# Side-chain replacements in an antibody against a HindI subunit-like domain

This site posed the problem of binding a strongly polar surface, where acidic and basic side chains mingled across helices and loops. Covering such groups displaces water, so a binder has to offer suitable partners in return. The target was a type I restriction enzyme HindI endonuclease subunit-like C-terminal domain-containing protein from Eubacteriales, and the binder was an antibody Fv. All structures and binding effects here were computed, and none was measured experimentally.

Target sequence: MLPETKVHQSQMELTYEEKAFFDVLTADPEVIKSMESDILIKIAKELAKTIRDNLSHAWHEKAQTQAKMRKEIKRLLRKYDYPPNKSEKAIQQVLEQARLQCIYNKSLVAK

Starting antibody: VH: EVKLQESGGGLVQPGGSLKLSCATSGFTFSSYYMYWVRQTPEKRLEWVAYIRAKSGNTYYPDTVKGRFTISRDNAKNTLYLQMSRLKSEDTAMYYCARQLKRGVLEYWGQGTTVTVSS VL: DIVLTQSPSSLSASLGDTITITCHASQNIEDYLSWYQQKPGNIPKLLIYKDGTLHTGVPSRFSGSGSGTGFTLTISSLQPEDIATYYCQQAYTSDITFGGGTKLEIK

Computed backbone of the complex, before any changes:
Amino acid sequence: MLPETKVHQSQMELTYEEKAFFDVLTADPEVIKSMESDILIKIAKELAKTIRDNLSHAWHEKAQTQAKMRKEIKRLLRKYDYPPNKSEKAIQQVLEQARLQCIYNKSLVAK
Amino acid sequence: EVKLQESGGGLVQPGGSLKLSCATSGFTFSSYYMYWVRQTPEKRLEWVAYIRAKSGNTYYPDTVKGRFTISRDNAKNTLYLQMSRLKSEDTAMYYCARQLKRGVLEYWGQGTTVTVSS
Amino acid sequence: DIVLTQSPSSLSASLGDTITITCHASQNIEDYLSWYQQKPGNIPKLLIYKDGTLHTGVPSRFSGSGSGTGFTLTISSLQPEDIATYYCQQAYTSDITFGGGTKLEIK
């Protein structure tokens, strides 16, 4: 279908890391219904960049570093008008995804 | 200059149908989410629909879901509201509005009055 | 639905006064609250949106504050053109809702 085809084609423009964040952002169907796909792709790309930039600051497992990352993720979601009633869950899932990417693939941090 | 102009209101019997239009100019219509908001005779403001800019996905409160349909023609820069199975509580001034940010309504039209009475 | 309760429903004040209007949300809406002004016989006009941001062209004597469930619109140095009904509105959910309005009169 045209909407699913468009989302699929847009997802093919994403790196594996960006696609993982896109999948987190779109886990709740109400988000897909309320936001344009190209905006969700922009959020996913900026999340990947934001997380990479903050990983160089030793964010791993320290409460202060996690609080900073959480604030930056929330700021990003707010910038693009991500549904605020869905944001807390999305932030938690983005942080979990970022932790998994950091633990299992250190090469993402090198670049 | 942003301009929004509603039309198509009038007197209609309960159970009837009516289609409202909102002609727009002065901005790239296809880039903006658009809303219909009504004001009752008691002066209460109630949101009745919005439509996304590109995909055309639509949202409605339960009070009008299944009876009202918002649509847009981006080639004509025009927003529509098809109203069906009208009730007396649908009597209101109907405004179209352009979103500034999610749920924030920056520009409003002058309104068109819908009166549902037997 | 998120219910917004405005208080008072009407008030009367003198030119030059500072007045406050409150809006209470039935649940936490963070700072996703806007204020609209509707002068008699006119259409609603956006004054303030989320986190108290003043819309372009709105005089600085208007200010909005609050978060969570309690919000306040403050109008200082009340002017004759401030005669209007004021509405709060939340955008925390896609099902946006408005308060019942506060009618301001100048005596």

HC and LC mark the antibody's heavy and light chains, each numbered sequentially. At the start, CDR-H1 and CDR-H2 faced the target stretch from E30 to D38, while CDR-H3 and the LC loops faced target R78 to N85. Each mutant was built on and compared with the current lead, initially the starting antibody.

## HC Y33T

HC Y33, in CDR-H1, hydrogen-bonded to the target S34 backbone and lay against target E36. Threonine was predicted to improve binding, and this mutant became the current lead. HC T33 made no lasting contact, but HC R52 gained a hydrogen bond to the target S34 backbone, and HC N57 and Y59 settled against target K33 and S34, respectively. Removing the ring may have let CDR-H2 fit better.

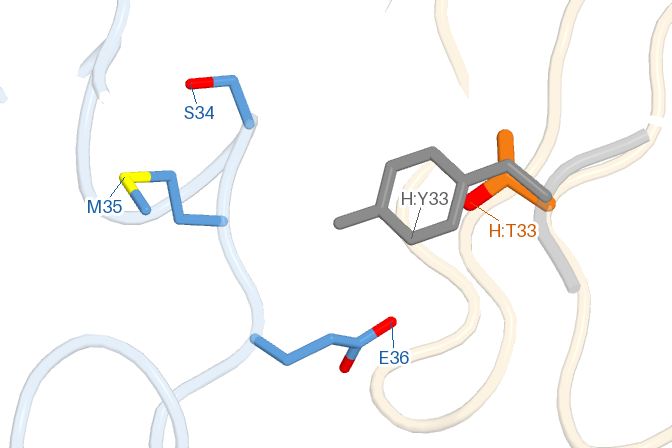
HC Y33T beside target S34, M35 and E36, with the old side chain gray, the new one orange and target residues blue. Throughout, dashed lines are the polar contacts of just the one model drawn; the text follows the consensus of the predictions, so the two can differ.

## LC D31K + Y92I

LC D31, in CDR-L1, formed a salt bridge with target R78, while LC Y92, in CDR-L3, rested on target P84 and N85. Together the replacements were predicted to weaken binding severely and were discarded. No reliable pose emerged. Charge repulsion and loss of the aromatic surface were both plausible causes, but could not be separated.

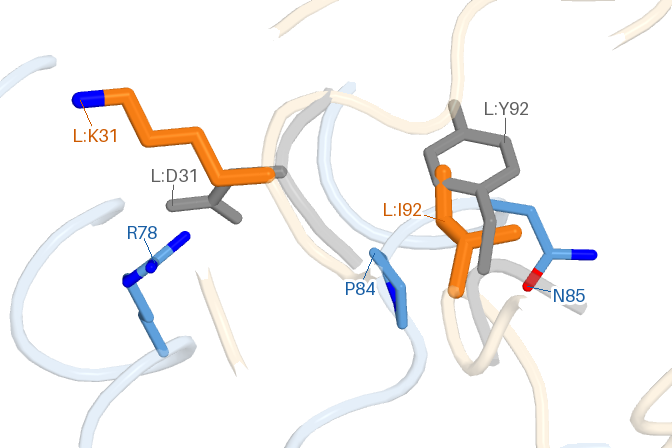
LC D31K + Y92I laid onto the earlier design's pose, with target R78, P84 and N85.

## LC D31Q

Here the aspartate paired with target R78 became a neutral amide. This was predicted to be deleterious, so LC D31 stayed. Glutamine only grazed target R78, and LC K50 lost its packing against that arginine, suggesting that the negative charge helped hold it in place.

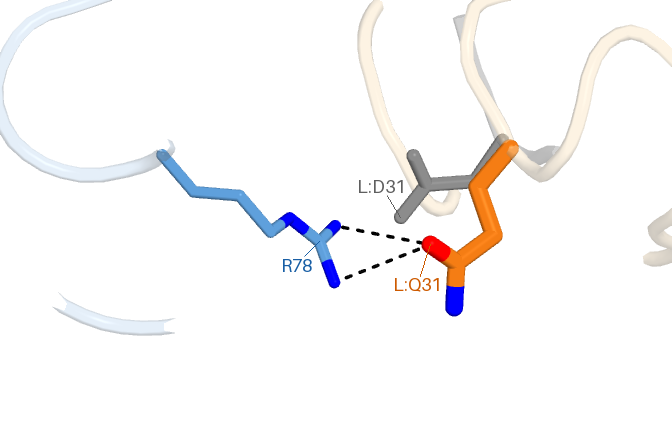
LC D31Q beside target R78.

## LC Y32G

In the current lead, the ring of LC Y32 in CDR-L1 lay against target P84. Glycine was predicted to impair binding and was not kept. The pose was too uncertain for contacts to be read, but glycine probably sacrificed a favorable aromatic-proline contact and may have loosened the loop.

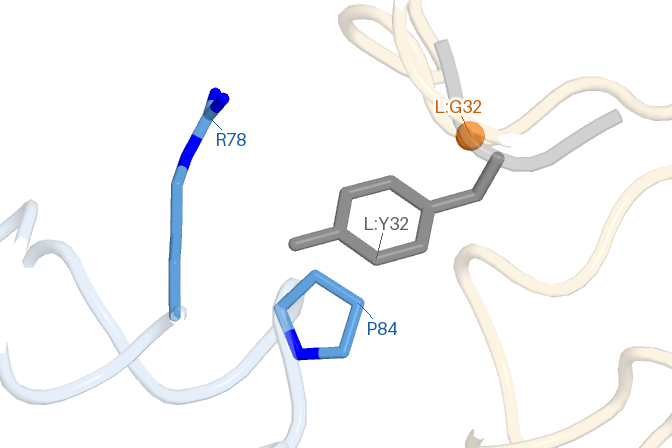
LC Y32G with target R78 and P84.

## HC R52L

HC R52, in CDR-H2, touched target S34, hydrogen-bonded to its backbone and formed a salt bridge with target E36. Leucine was predicted to boost binding greatly and was carried forward. It nestled against target S34, M35 and E36, while HC N57 shifted its hydrogen bond from the backbone of target K33 to that of I32. A compact nonpolar group may have suited this spot because arginine's polar bonds did not repay the cost of shedding water.

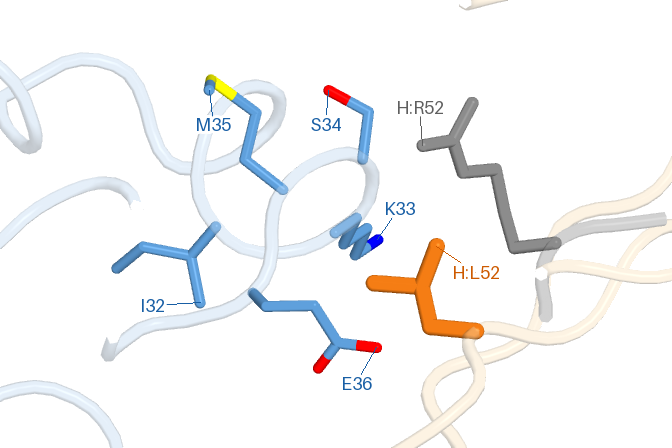
HC R52L beside target I32 through E36.

## LC K50R

LC K50, in CDR-L2, leaned against target R78 despite their shared positive charge. Arginine was predicted to be neutral, leaving the current lead unchanged. It formed a salt bridge with target D81 but remained near target R78, which lost its bridge to LC D51. The gain and loss may have cancelled.

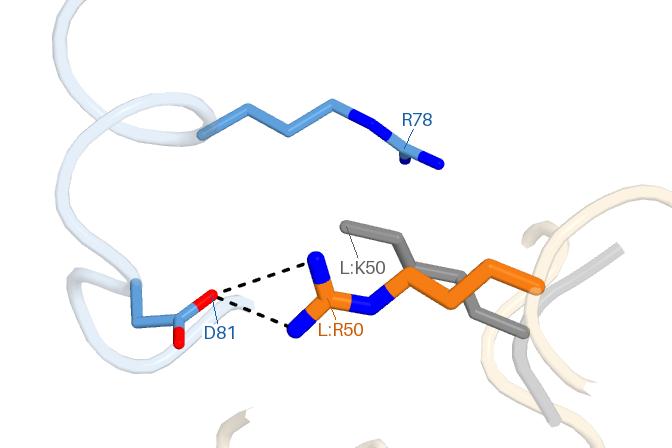
LC K50R with target R78 and D81.

## LC D51N

LC D51, also in CDR-L2, paired with target R78. Conversion to asparagine was predicted to be harmless, but offered no gain and was not adopted. The amide held no persistent contact. This salt bridge therefore seemed dispensable, perhaps because LC D31 still supplied a countercharge.

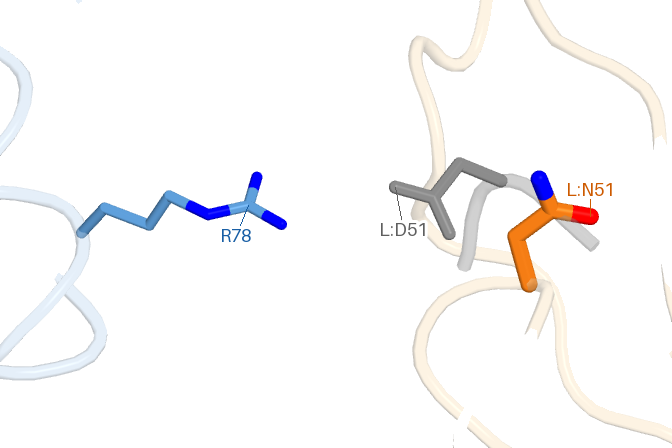
LC D51N with target R78.

## HC L52A + Y59E

In CDR-H2, HC L52 covered target S34, M35 and E36, whereas HC Y59 only brushed target E30 and K33. The double replacement was predicted to be very harmful and was dropped. Alanine scarcely reached target E36, glutamate sat near the likewise negative target E30, and LC Y32 lost a hydrogen bond to target R78. Lost packing, repulsion or both could have been responsible.

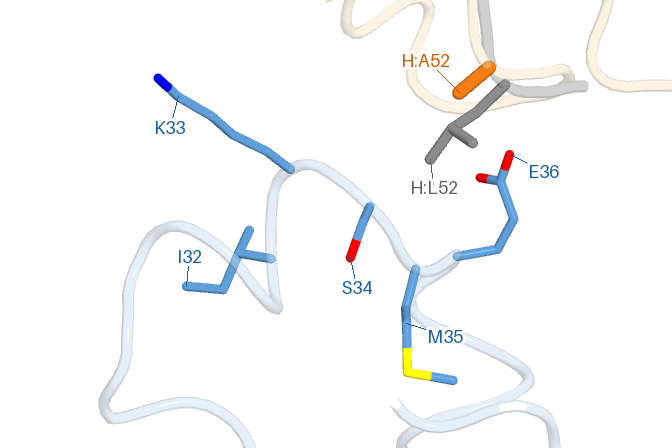
HC L52A beside target I32 through E36.

## HC Y59F + K101R

HC Y59 made only glancing contact with target E30 and K33, and HC K101, in CDR-H3, formed a salt bridge with target D81. Predicted to strengthen binding, this mutant became the current lead. Phenylalanine lay against target K33 and S34. Arginine kept the bridge, pressed against target D81 and hydrogen-bonded to the target R78 backbone. Closer ring packing and arginine's broader set of hydrogen-bond donors may each have helped, but neither replacement was tried alone.

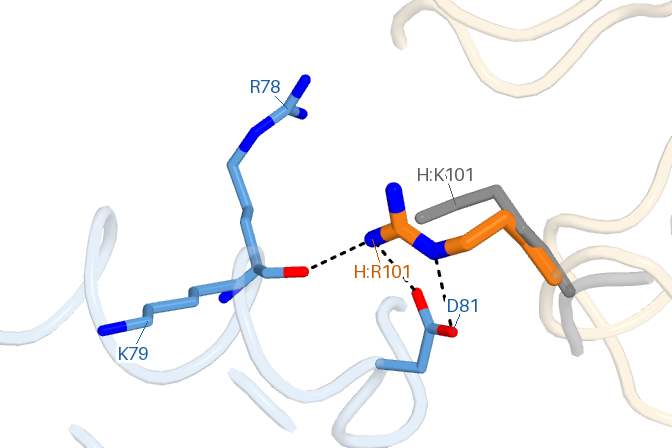
HC K101R with target R78, K79 and D81.

## HC S55Y

HC S55, in CDR-H2, used its backbone to hydrogen-bond to target E36. Tyrosine was predicted to diminish binding, so serine remained. The bond survived and the ring reached target K6 and S37, but HC K54, F59 and R101 lost contacts with target E36, S34 and R78, respectively. The added bulk may have disturbed the wider fit.

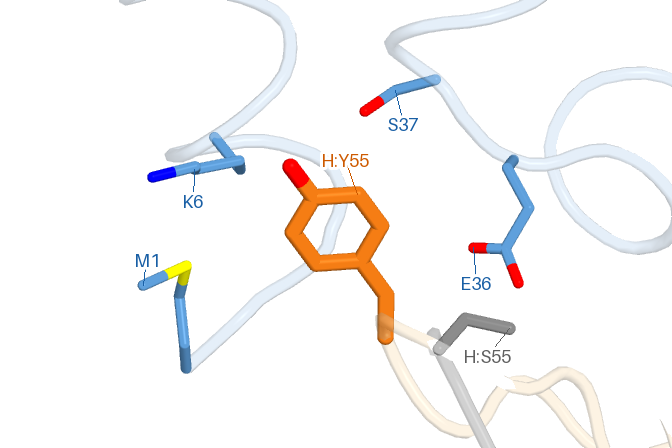
HC S55Y with target M1, K6, E36 and S37.

## HC K54R

In CDR-H2, HC K54 formed a salt bridge with target D38 and held target E36 through packing and its own backbone. Arginine was predicted to leave binding about the same and was not retained. It reproduced these contacts, suggesting that either positive side chain could serve.

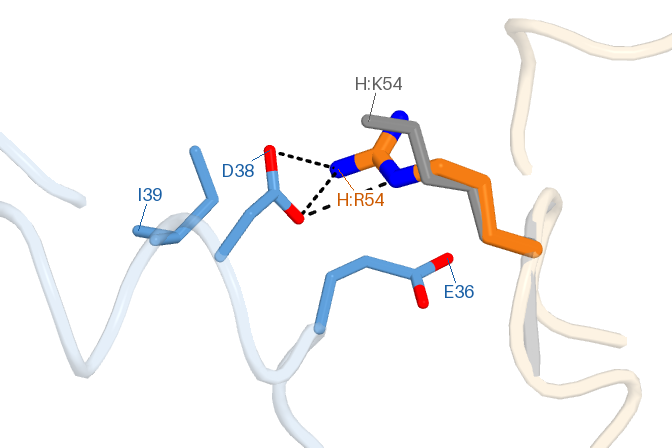
HC K54R with target E36, D38 and I39.

## LC A91I

LC A91, in CDR-L3, was only just within reach of target P84. The larger isoleucine was predicted to be neutral, and alanine stayed. Contact remained marginal, so the extra nonpolar surface apparently found little to cover.

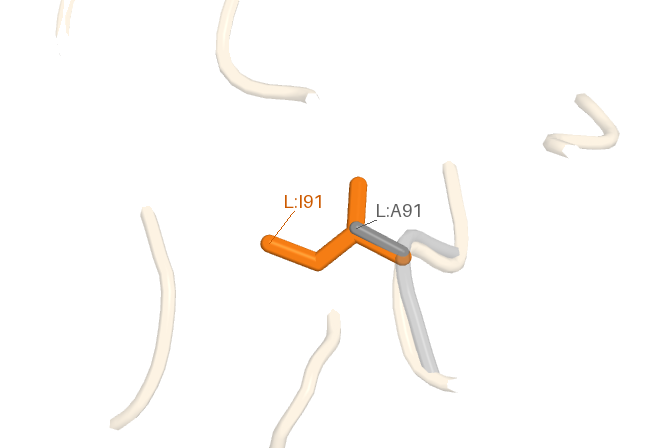
LC A91I, with no target residue near enough to be drawn.

## HC R102S

HC R102, in CDR-H3, stretched across target D81, P83 and P84, with its backbone hydrogen-bonded to D81. Shortening it to serine was predicted to be harmless, though the current lead kept arginine. Serine preserved the contacts with target D81 and lost those with the prolines, which seemingly contributed little from this position.

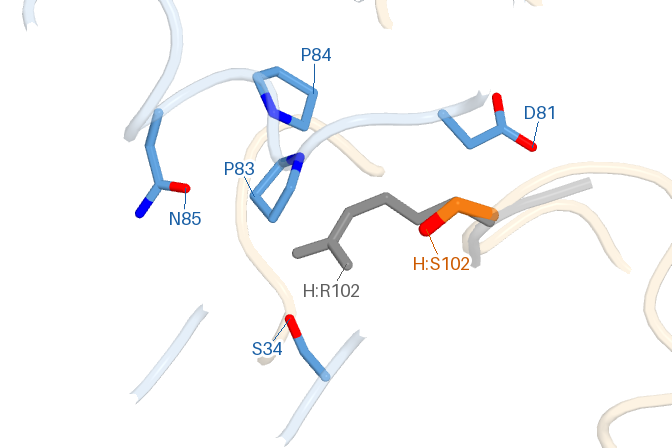
HC R102S with target S34, D81, P83, P84 and N85.

## HC Y50W

HC Y50, in CDR-H2, had no consistent contact with the target. Tryptophan was predicted to be beneficial and joined the current lead. Its ring met target S34, and HC R102 gained hydrogen bonds to that serine's side chain and backbone. The larger ring probably filled spare space, and these gains appeared to outweigh losses that included a salt bridge between LC E30 and target K74.

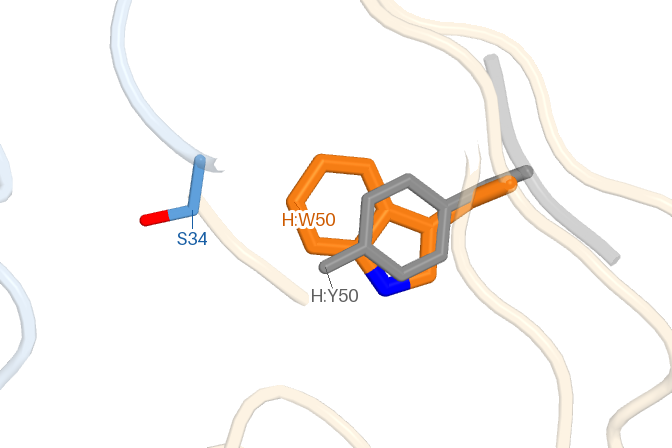
HC Y50W beside target S34.

## LC D51L

By this stage LC D51 only skimmed target R78. Leucine was predicted to have little effect on binding and was not kept. It found no stable partner, and LC K50 stopped resting against target R78. As with asparagine, the result suggested a tolerant position.

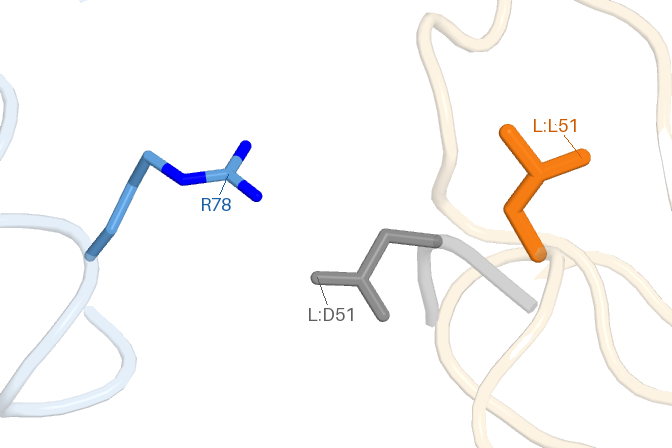
LC D51L with target R78.

## HC N57P

HC N57, in CDR-H2, lay against target K33 and hydrogen-bonded to its backbone. Proline was predicted to weaken binding and was rejected. It kept the packing but lost the bond, and new contacts from HC F59 and LC S94 to target E30 did not compensate. Proline's lack of a hydrogen-bond donor, or its constraint on the loop, was the likely cause.

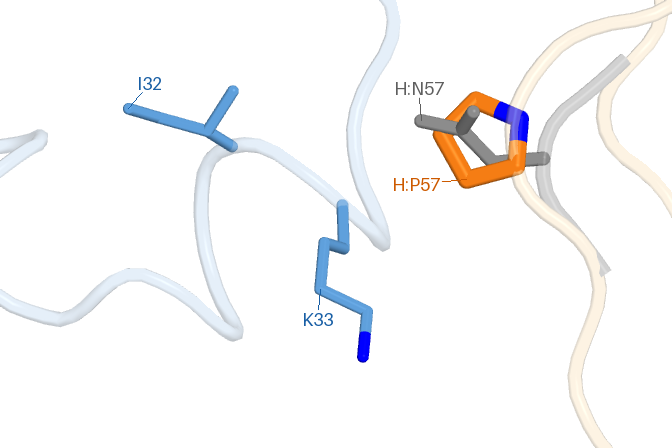
HC N57P with target I32 and K33.

## HC Y33T + Y50W + R52L + Y59F + K101R

The best design overall was the HC Y50W mutant, which carried these accumulated replacements and an unchanged LC. It was predicted to improve binding greatly over the starting antibody, and its interface was modelled with confidence.

Final antibody: VH: EVKLQESGGGLVQPGGSLKLSCATSGFTFSSYTMYWVRQTPEKRLEWVAWILAKSGNTFYPDTVKGRFTISRDNAKNTLYLQMSRLKSEDTAMYYCARQLRRGVLEYWGQGTTVTVSS VL: DIVLTQSPSSLSASLGDTITITCHASQNIEDYLSWYQQKPGNIPKLLIYKDGTLHTGVPSRFSGSGSGTGFTLTISSLQPEDIATYYCQQAYTSDITFGGGTKLEIK

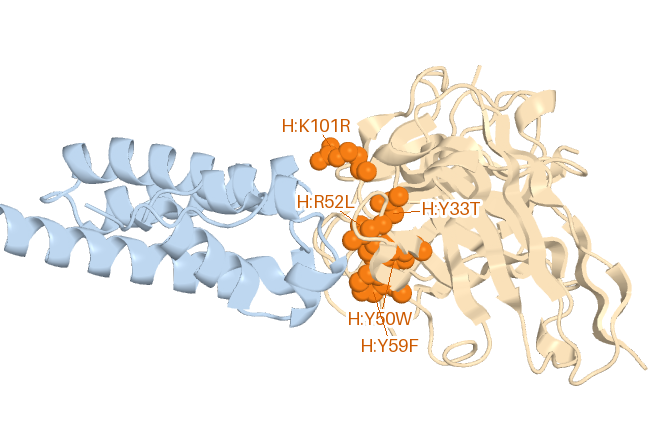
The whole final complex, with the target pale blue, the binder pale orange and side chains that differ from the start as orange spheres.

## What the predictions favored

Around target K33 to E36, the predictions favored nonpolar packing supported by hydrogen bonds: leucine at HC 52, tryptophan at HC 50, the smaller threonine at HC 33 and asparagine at HC 57. The backbone of HC 53 to 55 held target E36, while lysine or arginine at HC 54 met target D38. Phenylalanine at HC 59 was favored jointly with arginine at HC 101, which engaged target R78 and D81.

Around target R78 and P84, they favored an acid at LC 31 and an aromatic ring at LC 32, possibly also at LC 92. LC 50, 51 and 91 tolerated the replacements tried, as did HC 102 before HC W50 was introduced.

The predictions argued against removing the charge at LC 31, and against glycine at LC 32, a bulky ring at HC 55, proline at HC 57, or a small HC 52 combined with an acidic HC 59.